Client: Which surface of the target does this antibody Fv cover?

Consultant: It covers a mostly helical face and an adjoining loop of a bacterial UPF0033 domain-containing protein. Every structure and binding outcome discussed here is computed, not measured.

Client: The target sequence is: MSDITPDLELDLRGLLCPMPMVKVSQNISSVPVGGVIRAIATDAGAMADIPAWAKSTGNELLQAEQVDSEYVFLVKRVK

The starting Fv is: VH: DVQLQESGPSLVKPSQTLSLTCSVTGDSSSSNFWSWIRKFPGNRLEYMGFVLASGTKHYNPSLKSRISITRDTSKNQYYLDLNSVTTEDTATYYCANDAWDYWGQGTLVTVSA VL: DIVLTQSPATLSVTPGNSVSLSCRASQSVRDFLHWYQQKSHESPRLLIKYASQRVSGIPSRFSGSGSGTDFTLSINSVETEDFGMYFCQQILELPFTFGGGTKLEIK

Predicted starting complex, target first:
């Protein structure tokens, strides 16, 4: 379990592809540059969508982890 | 701050393609995708779709056979094409950023013979 | 599509009085609901995000409440600049749908 304290937590459980990634995208500007979003999803598609989104937008994926049926992401706002 | 501005024709004939441009200026680095929304006479708003930075597109199913949203990243411009318009497509068309806290001023497009 | 029903369609109020605007969803949208104000000849202005989070720069007389299917926008002590249209939007799933709006007008 990460001990990084996020600036914003998003509960995206129950949302289907592409919505977890869309919500991360919509909320990344709500944290300061260098700030961290922690997102929790249940759709396995998020494990492809959120990393690809981070790469294409230049934001940093600090963690992508599966815990049972949940997927937990830590995303750092770079710019 | 980011500024958005819609541009394009104000009058389109039925069966033609409605084509609009959203020009984005200012600091757009914190916005990661852009939306098109329209407002019909009578105050009904309709979300039309968006395009991601990756180029991936998501459209309202009611429009998916007629709508195309594209981008030119070198110009920081986003385009809406709506094919085969009818008078029912008369509306004010807006572009907005991903969080919907920045909107263009809107452009009224009238579809009339 | 998730249908949002706003009521009343028109609300007449004397400035200084408080009002509540209703938005009801056809199925739960959790707290994934935004409120907008739109004055004549202006673009929509985001007031409240995620049911209850006031956007920076929005006066404190605006507040949002509710979750699931029933949502309320409250305006305490309405001011003359508050008259116009108010829309709710569900942001849980595509297509993101809007309510039909409530017109707030001077009594």
């Amino acid at each position: 379990m990460s001990d990084i304290t996020p600036d914003l937590e998003l509960d995206l459980r129950g949302l289907l592809c592409p919505m977890p990634m869309v919500k991360v995208s919509q909320n990344i500007s709500s944290v300061p540059v260098g700030g961290v979003i922690r997102a929790i999803a249940t759709d396995a598609g998020a494990m492809a969508d959120i990393p690809a989104w981070a790469k294409s937008t230049g934001n940093e994926l600090l963690q992508a982890e599966q815990v049972d049926s949940e997927y937990v992401f830590l995303v750092k706002r770079v710019k | 701050d980011v500024q958005l501005q819609e541009s394009g024709p104000s009058l389109v004939k039925p069966s033609q393609t409605l084509s609009l441009t959203c020009s984005v200026t200012g600091d757009s680095s914190s916005s990661n995708f852009w939306s098109w929304i329209r407002k019909f006479p009578g105050n009904r708003l309709e979300y039309m779709g968006f395009v991601l930075a990756s180029g991936t597109k998501h459209y309202n199913p009611s429009l998916k056979s007629r709508i195309s949203i594209t981008r030119d990243t070198s110009k920081n411009q986003y385009y809406l094409d709506l094919n085969s318009v009818t008078t029912e497509d008369t509306a004010t068309y807006y572009c907005a950023n991903d969080a919907w806290d920045y909107w263009g001023q809107g452009t009224l497009v009238t579809v009339s013979a | 599509d998730i249908v949002l029903t706003q009521s009343p369609a028109t609300l007449s109020v004397t400035p200084g009085n408080s009002v509540s605007l209703s938005c009801r969803a056809s199925q739960s949208v959790r707290d994934f609901l935004h409120w907008y104000q739109q004055k004549s000849h202006e673009s929509p202005r985001l007031l409240i995000k995620y049911a209850s989070q006031r956007v920076s720069g929005i006066p404190s007389r605006f507040s949002g409440s509710g979750s699931g299917t029933d949502f309320t926008l409250s305006i305490n002590s309405v001011e003359t600049e508050d008259f116009g249209m108010y829309f709710c939007q569900q942001i849980l799933e595509l297509p993101f749908t809007f309510g039909g709006g409530t017109k707030l007008e001077i009594k």

Consultant: Numbering runs sequentially along each chain, without an antibody scheme. Binder residues carry VH or VL; unlabelled residues are the target's. Each candidate is made from, and compared with, the parent, the best design so far.

Client: The first candidate is VL R30G+F32L+L92W. VL R30 hydrogen-bonds to the D11 and R13 backbones and forms a salt bridge with D11. VL F32 touches L15 and K23, and VL L92 touches L15. What happens?

Consultant: Predicted binding is greatly reduced, and no reliable pose emerges. Losing the arginine's polar contacts may contribute, but the three effects cannot be separated.

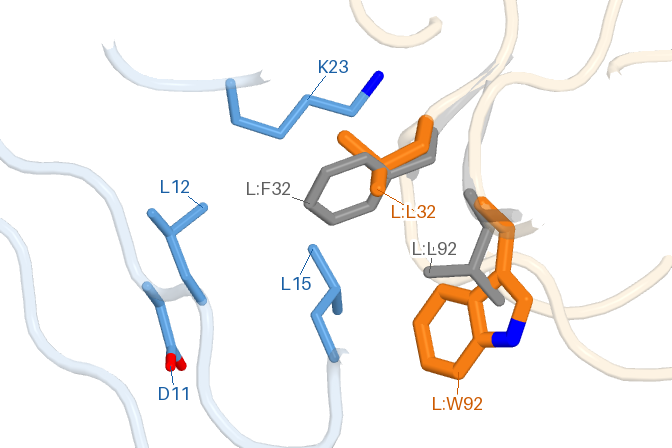
VL F32L+L92W overlaid on the parent's pose, with old side chains gray, new ones orange, and target D11, L12, L15 and K23 blue. Throughout, dashed lines are the polar contacts of just the one model drawn; the text follows the consensus of the predictions, so the two can differ.

Client: What about VH F33H? The phenylalanine rests against V22, S25 and Q26.

Consultant: Predicted binding is sharply reduced, leaving the pose uncertain. The smaller, more polar ring probably suits hydrophobic V22 poorly.

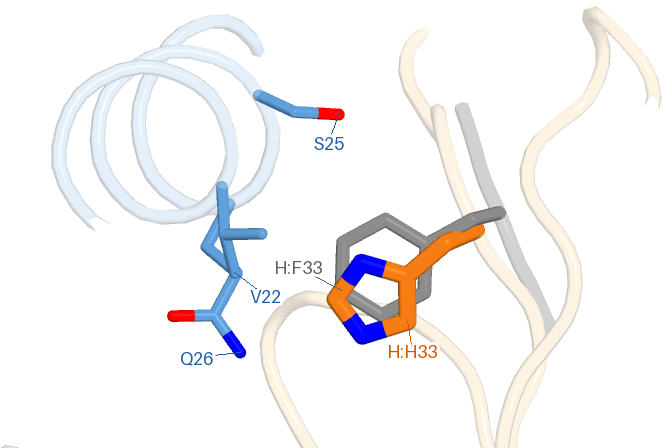
VH F33H overlaid on the parent's pose, with V22, S25 and Q26.

Client: And VL L92I, where the leucine touches L15?

Consultant: Predicted binding is improved, and this becomes the parent. Isoleucine also touches L15. Its branching nearer the backbone may fit better, though the contacts show no difference.

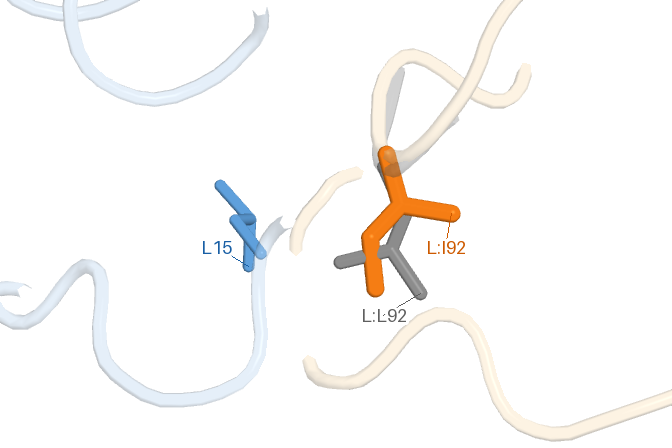
VL L92I beside L15.

Client: Next is VH D98F + VL F32L+Y50W. VH D98 meets Q26 and makes a backbone hydrogen bond there, VL F32 touches L15 and K23, and VL Y50 hydrogen-bonds to N27.

Consultant: Predicted binding is greatly reduced. In an altered pose, VH F98 meets M21, V22, S25 and W53, VL L32 keeps only L15, and VL W50 contacts M19, K23 and Q26. The added bulk may force that rearrangement.

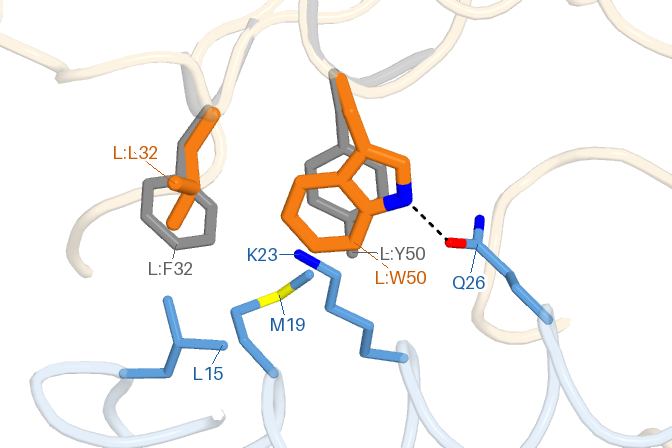
VL Y50W+F32L with L15, M19, K23 and Q26, the parent overlaid on the new pose.

Client: How does VH A53G + VL R30L+L94F fare? VH A53 grazes S56 and T57, VL R30 bonds to D11 and R13, and VL L94 lies against P18 and M19.

Consultant: It leaves predicted binding much reduced, without a dependable pose. Leucine cannot replace arginine's hydrogen bonds, although the other substitutions may share responsibility.

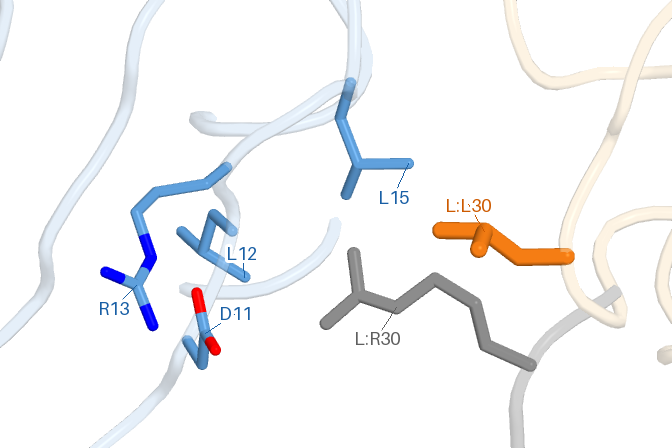
VL R30L with D11, L12, R13 and L15.

Client: What does VL L94F do alone, at that contact with P18 and M19?

Consultant: Predicted binding is strongly reduced. The ring only brushes M19, VH D98 loses its packing against Q26, and VL K49 loses a hydrogen bond to target S30. Phenylalanine seems too bulky here.

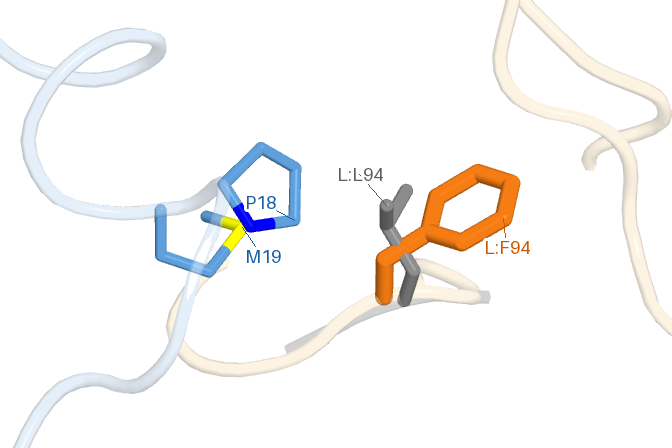
VL L94F beside P18 and M19.

Client: Consider VH H58Y+D98E + VL F32Y. VH H58 touches P18, VH D98 engages Q26, and VL F32 covers L15 and K23.

Consultant: Predicted binding is greatly reduced. VH E98 hydrogen-bonds to S25 and VL Y32 keeps both contacts, but VH Y58 has no stable partner. VH N32 leaves W53 and T57, and the D11 salt bridge disappears. These losses may outweigh the new bond.

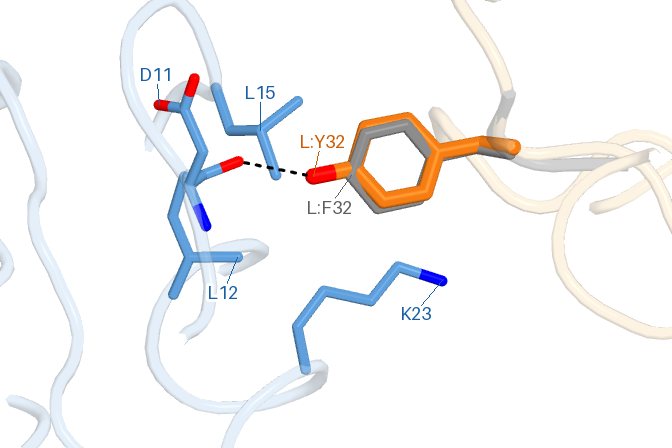
VL F32Y with D11, L12, L15 and K23.

Client: And VH F33K+A99H + VL I91E? VH F33 covers V22, S25 and Q26, VH A99 grazes Q26, and VL I91 makes a backbone hydrogen bond to K23.

Consultant: Predicted binding is reduced. VL E91 adds a salt bridge with K23 and a hydrogen bond to Q26, while VH H99 remains peripheral. VH K33 keeps only Q26, VH N32 shifts to S25 and S29, and VH H58 leaves P18. Lost hydrophobic contact plausibly outweighs the polar gains.

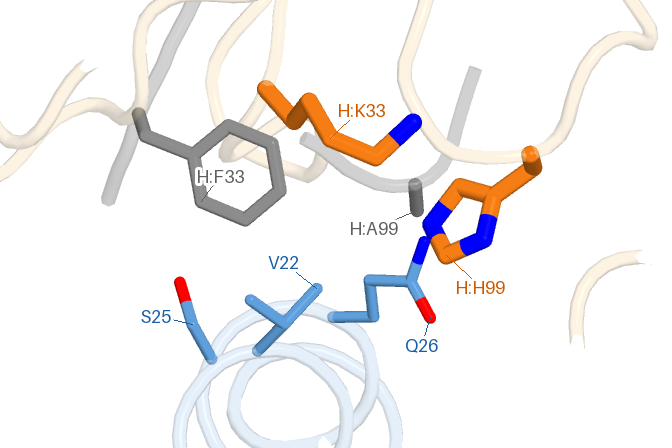
VH F33K+A99H with V22, S25 and Q26.

Client: What of VH S30T+F33W+A99S? VH S30 skims I28, S29, R77 and K79, VH F33 covers V22, S25 and Q26, and VH A99 grazes Q26.

Consultant: Here predicted binding is heavily reduced. VH T30 meets S29, VH S99 still grazes Q26, and VH W33 touches V22 and Q26 and hydrogen-bonds to S25. However, VH F50 loses its packing against V22, and VH D98 against Q26. Tryptophan may crowd its neighbours.

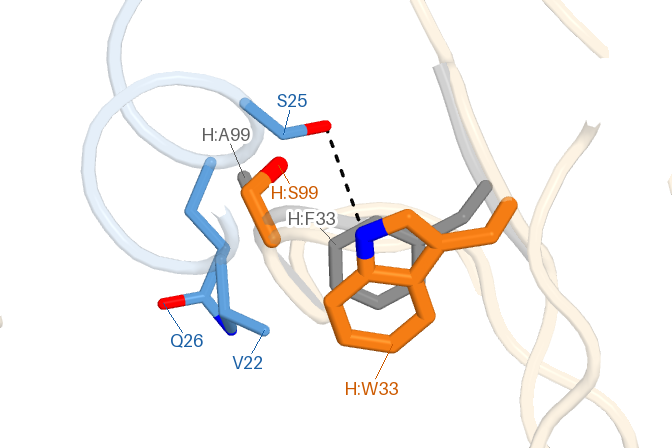
VH F33W+A99S with V22, S25 and Q26.

Client: Next comes VH W100V + VL I92V+F96S. The old residues touch Q26, L15 and M19, respectively.

Consultant: Predicted binding is greatly reduced. VH V100 and VL S96 make no lasting contact, VL V92 only skims L15 and M19, and the D11 salt bridge goes. Shrinking three side chains probably leaves gaps.

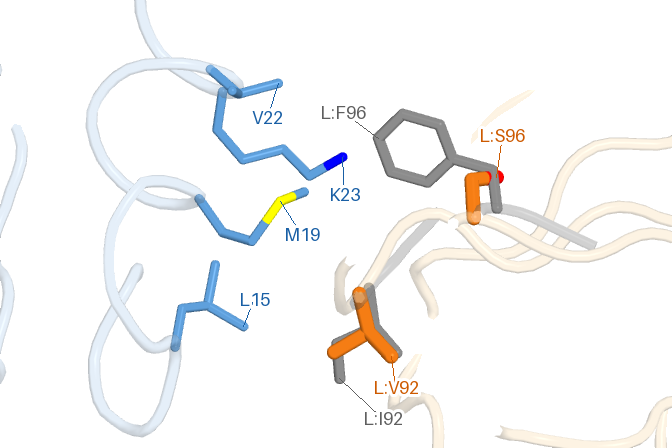
VL I92V+F96S with L15, M19, V22 and K23.

Client: How about VL F96Y, where the ring lies against M19?

Consultant: Predicted binding is sharply reduced. Tyrosine still meets M19, so the contacts do not explain it. Burying a hydroxyl without a partner is one possible cost.

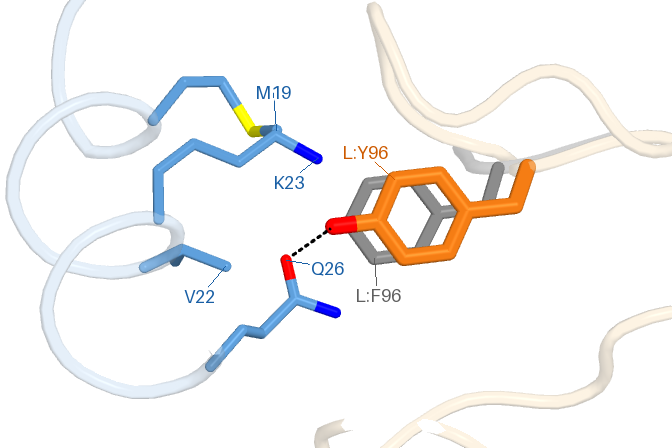
VL F96Y with M19, V22, K23 and Q26.

Client: And VH H58D, replacing the histidine against P18?

Consultant: Predicted binding is reduced. Aspartate finds no consistent contact, and VH F33 leaves S25, though VH A99 settles against Q26. Histidine may fit proline's ring better than either aspartate or tyrosine.

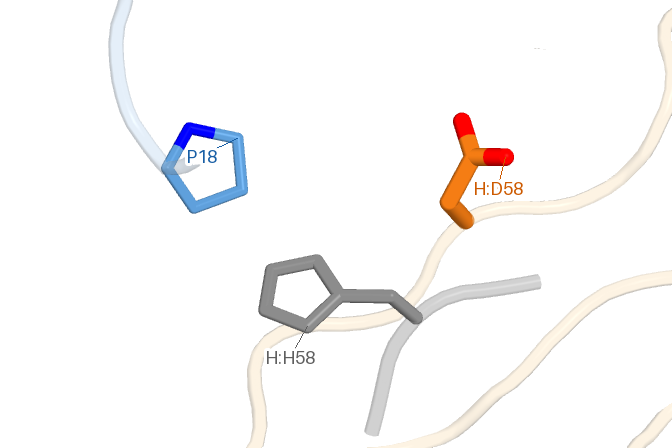
VH H58D beside P18.

Client: What about VL I91D? The isoleucine makes a backbone hydrogen bond to K23.

Consultant: Predicted binding is improved, so this joins VL L92I in the parent. Aspartate keeps that bond and adds a salt bridge with K23. The charge pairing apparently outweighs lost contacts of VH H58 with P18 and VH W100 with Q26.

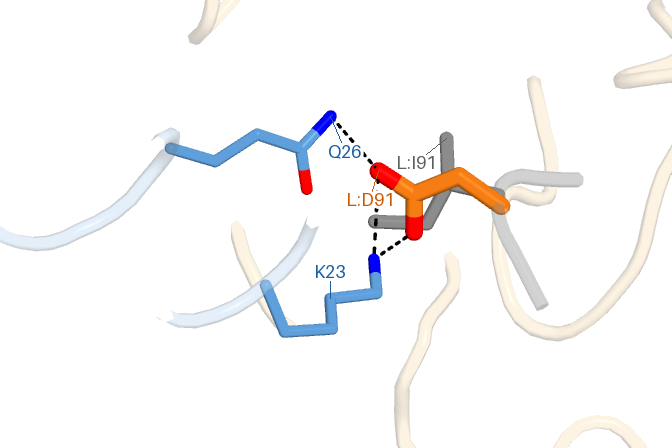
VL I91D with K23 and Q26.

Client: What follows from VL D91W, replacing that partner of K23?

Consultant: Predicted binding is greatly reduced, with no trustworthy pose. Tryptophan removes the negative charge and is probably too large.

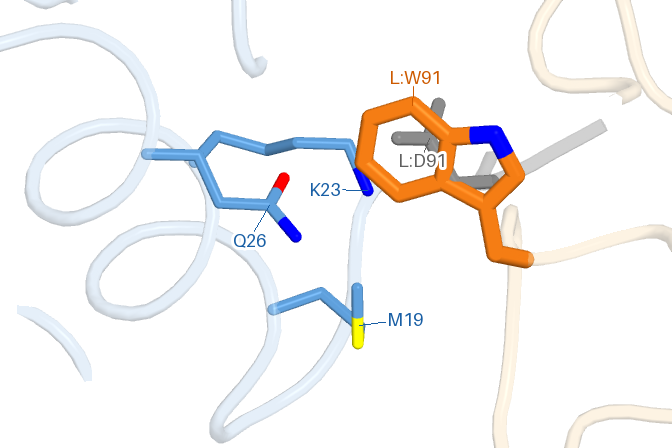
VL D91W with M19, K23 and Q26.

Client: And VH A99N, where alanine grazes Q26?

Consultant: Predicted binding is essentially unchanged, and the parent stays. Asparagine only brushes Q26 and S29, apparently adding little, while the D11 salt bridge is lost.

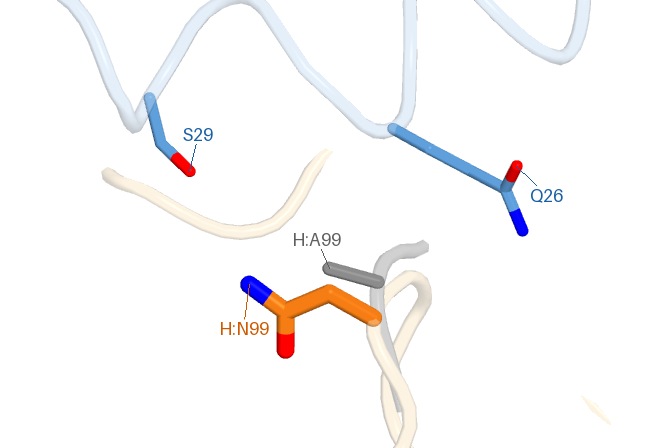
VH A99N with Q26 and S29.

Client: Consider VH A99L + VL F32I+D91S. VH A99 grazes Q26, VL F32 sits by L15 and K23, and VL D91 pairs with K23.

Consultant: Predicted binding is strongly reduced, and the pose changes. VH L99 meets V22 and Q26, but VL I32 merely skims L15 and M19, and VL S91 skims M19. Releasing K23 probably contributes.

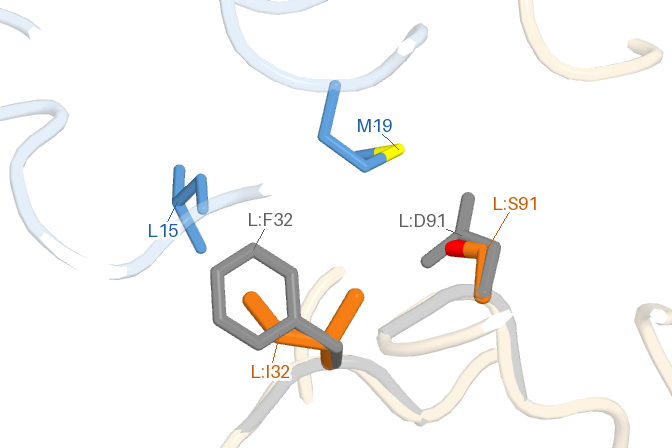
VL F32I+D91S with L15 and M19, the parent overlaid on the new pose.

Client: What about VH D98E+A99N + VL F32Y? In this parent, VH D98 bonds to S25 and Q26, VH A99 grazes Q26, and VL F32 touches L15 and K23.

Consultant: Predicted binding is improved, and all three are kept. VH E98 retains the bonds and adds packing against S25, VH N99 hydrogen-bonds to the Q26 backbone, and VL Y32 touches K23. VH H58 regains P18, VH F33 leaves S25, and VL R30 gains L15 but loses its salt bridge.

Context seems to matter: VH A99N is neutral alone, and the other two accompany a large reduction when combined with VH H58Y in an earlier parent. No single substitution can take the credit.

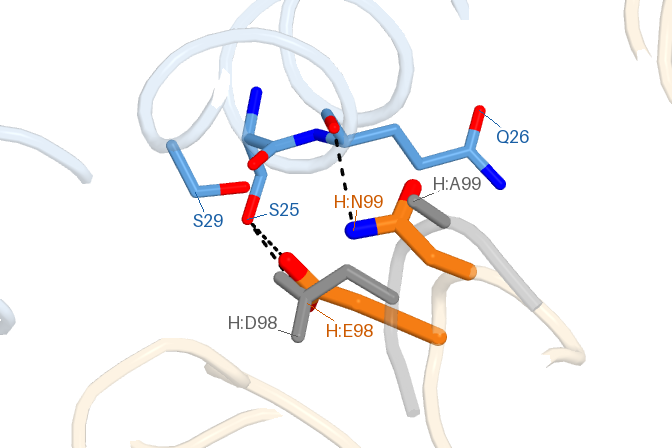
VH D98E+A99N with S25, Q26 and S29.

Client: Which design is best overall?

Consultant: It carries VH D98E+A99N + VL F32Y+I91D+L92I, and its predicted binding is greatly improved over the start, with a confidently modelled interface. Its sequence is: VH: DVQLQESGPSLVKPSQTLSLTCSVTGDSSSSNFWSWIRKFPGNRLEYMGFVLASGTKHYNPSLKSRISITRDTSKNQYYLDLNSVTTEDTATYYCANENWDYWGQGTLVTVSA VL: DIVLTQSPATLSVTPGNSVSLSCRASQSVRDYLHWYQQKSHESPRLLIKYASQRVSGIPSRFSGSGSGTDFTLSINSVETEDFGMYFCQQDIELPFTFGGGTKLEIK

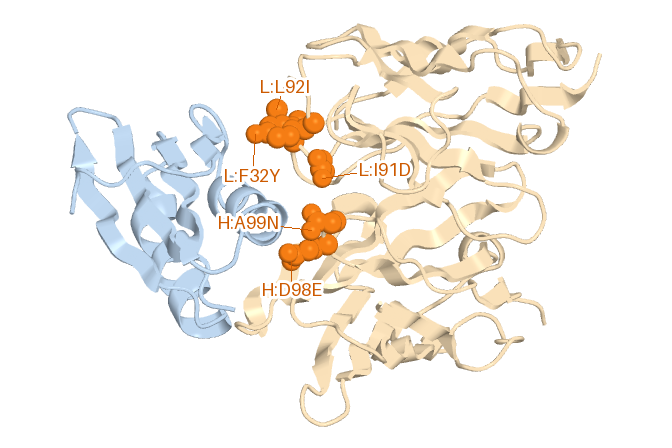
The final complex, with the target pale blue, the binder pale orange and substituted side chains as orange spheres.

Client: So what does this target want from a binder?

Consultant: The predictions favor closely fitted hydrophobic contacts beside a few polar anchors. Single substitutions give the clearest support for aspartate at VL 91 against K23, isoleucine at VL 92 against L15, leucine at VL 94 and phenylalanine at VL 96 around M19, phenylalanine at VH 33 against V22, and histidine at VH 58 against P18.

As a group, VH E98, VH N99 and VL Y32 suit S25, Q26 and K23. VL R30 keeps its hydrogen bonds to the loop backbone, while its salt bridge appears dispensable. The predictions disfavor bulky rings at VL 91 and VL 94, a hydroxyl on the VL 96 ring, polar replacements at VH 33, and shrinking several packing residues at once.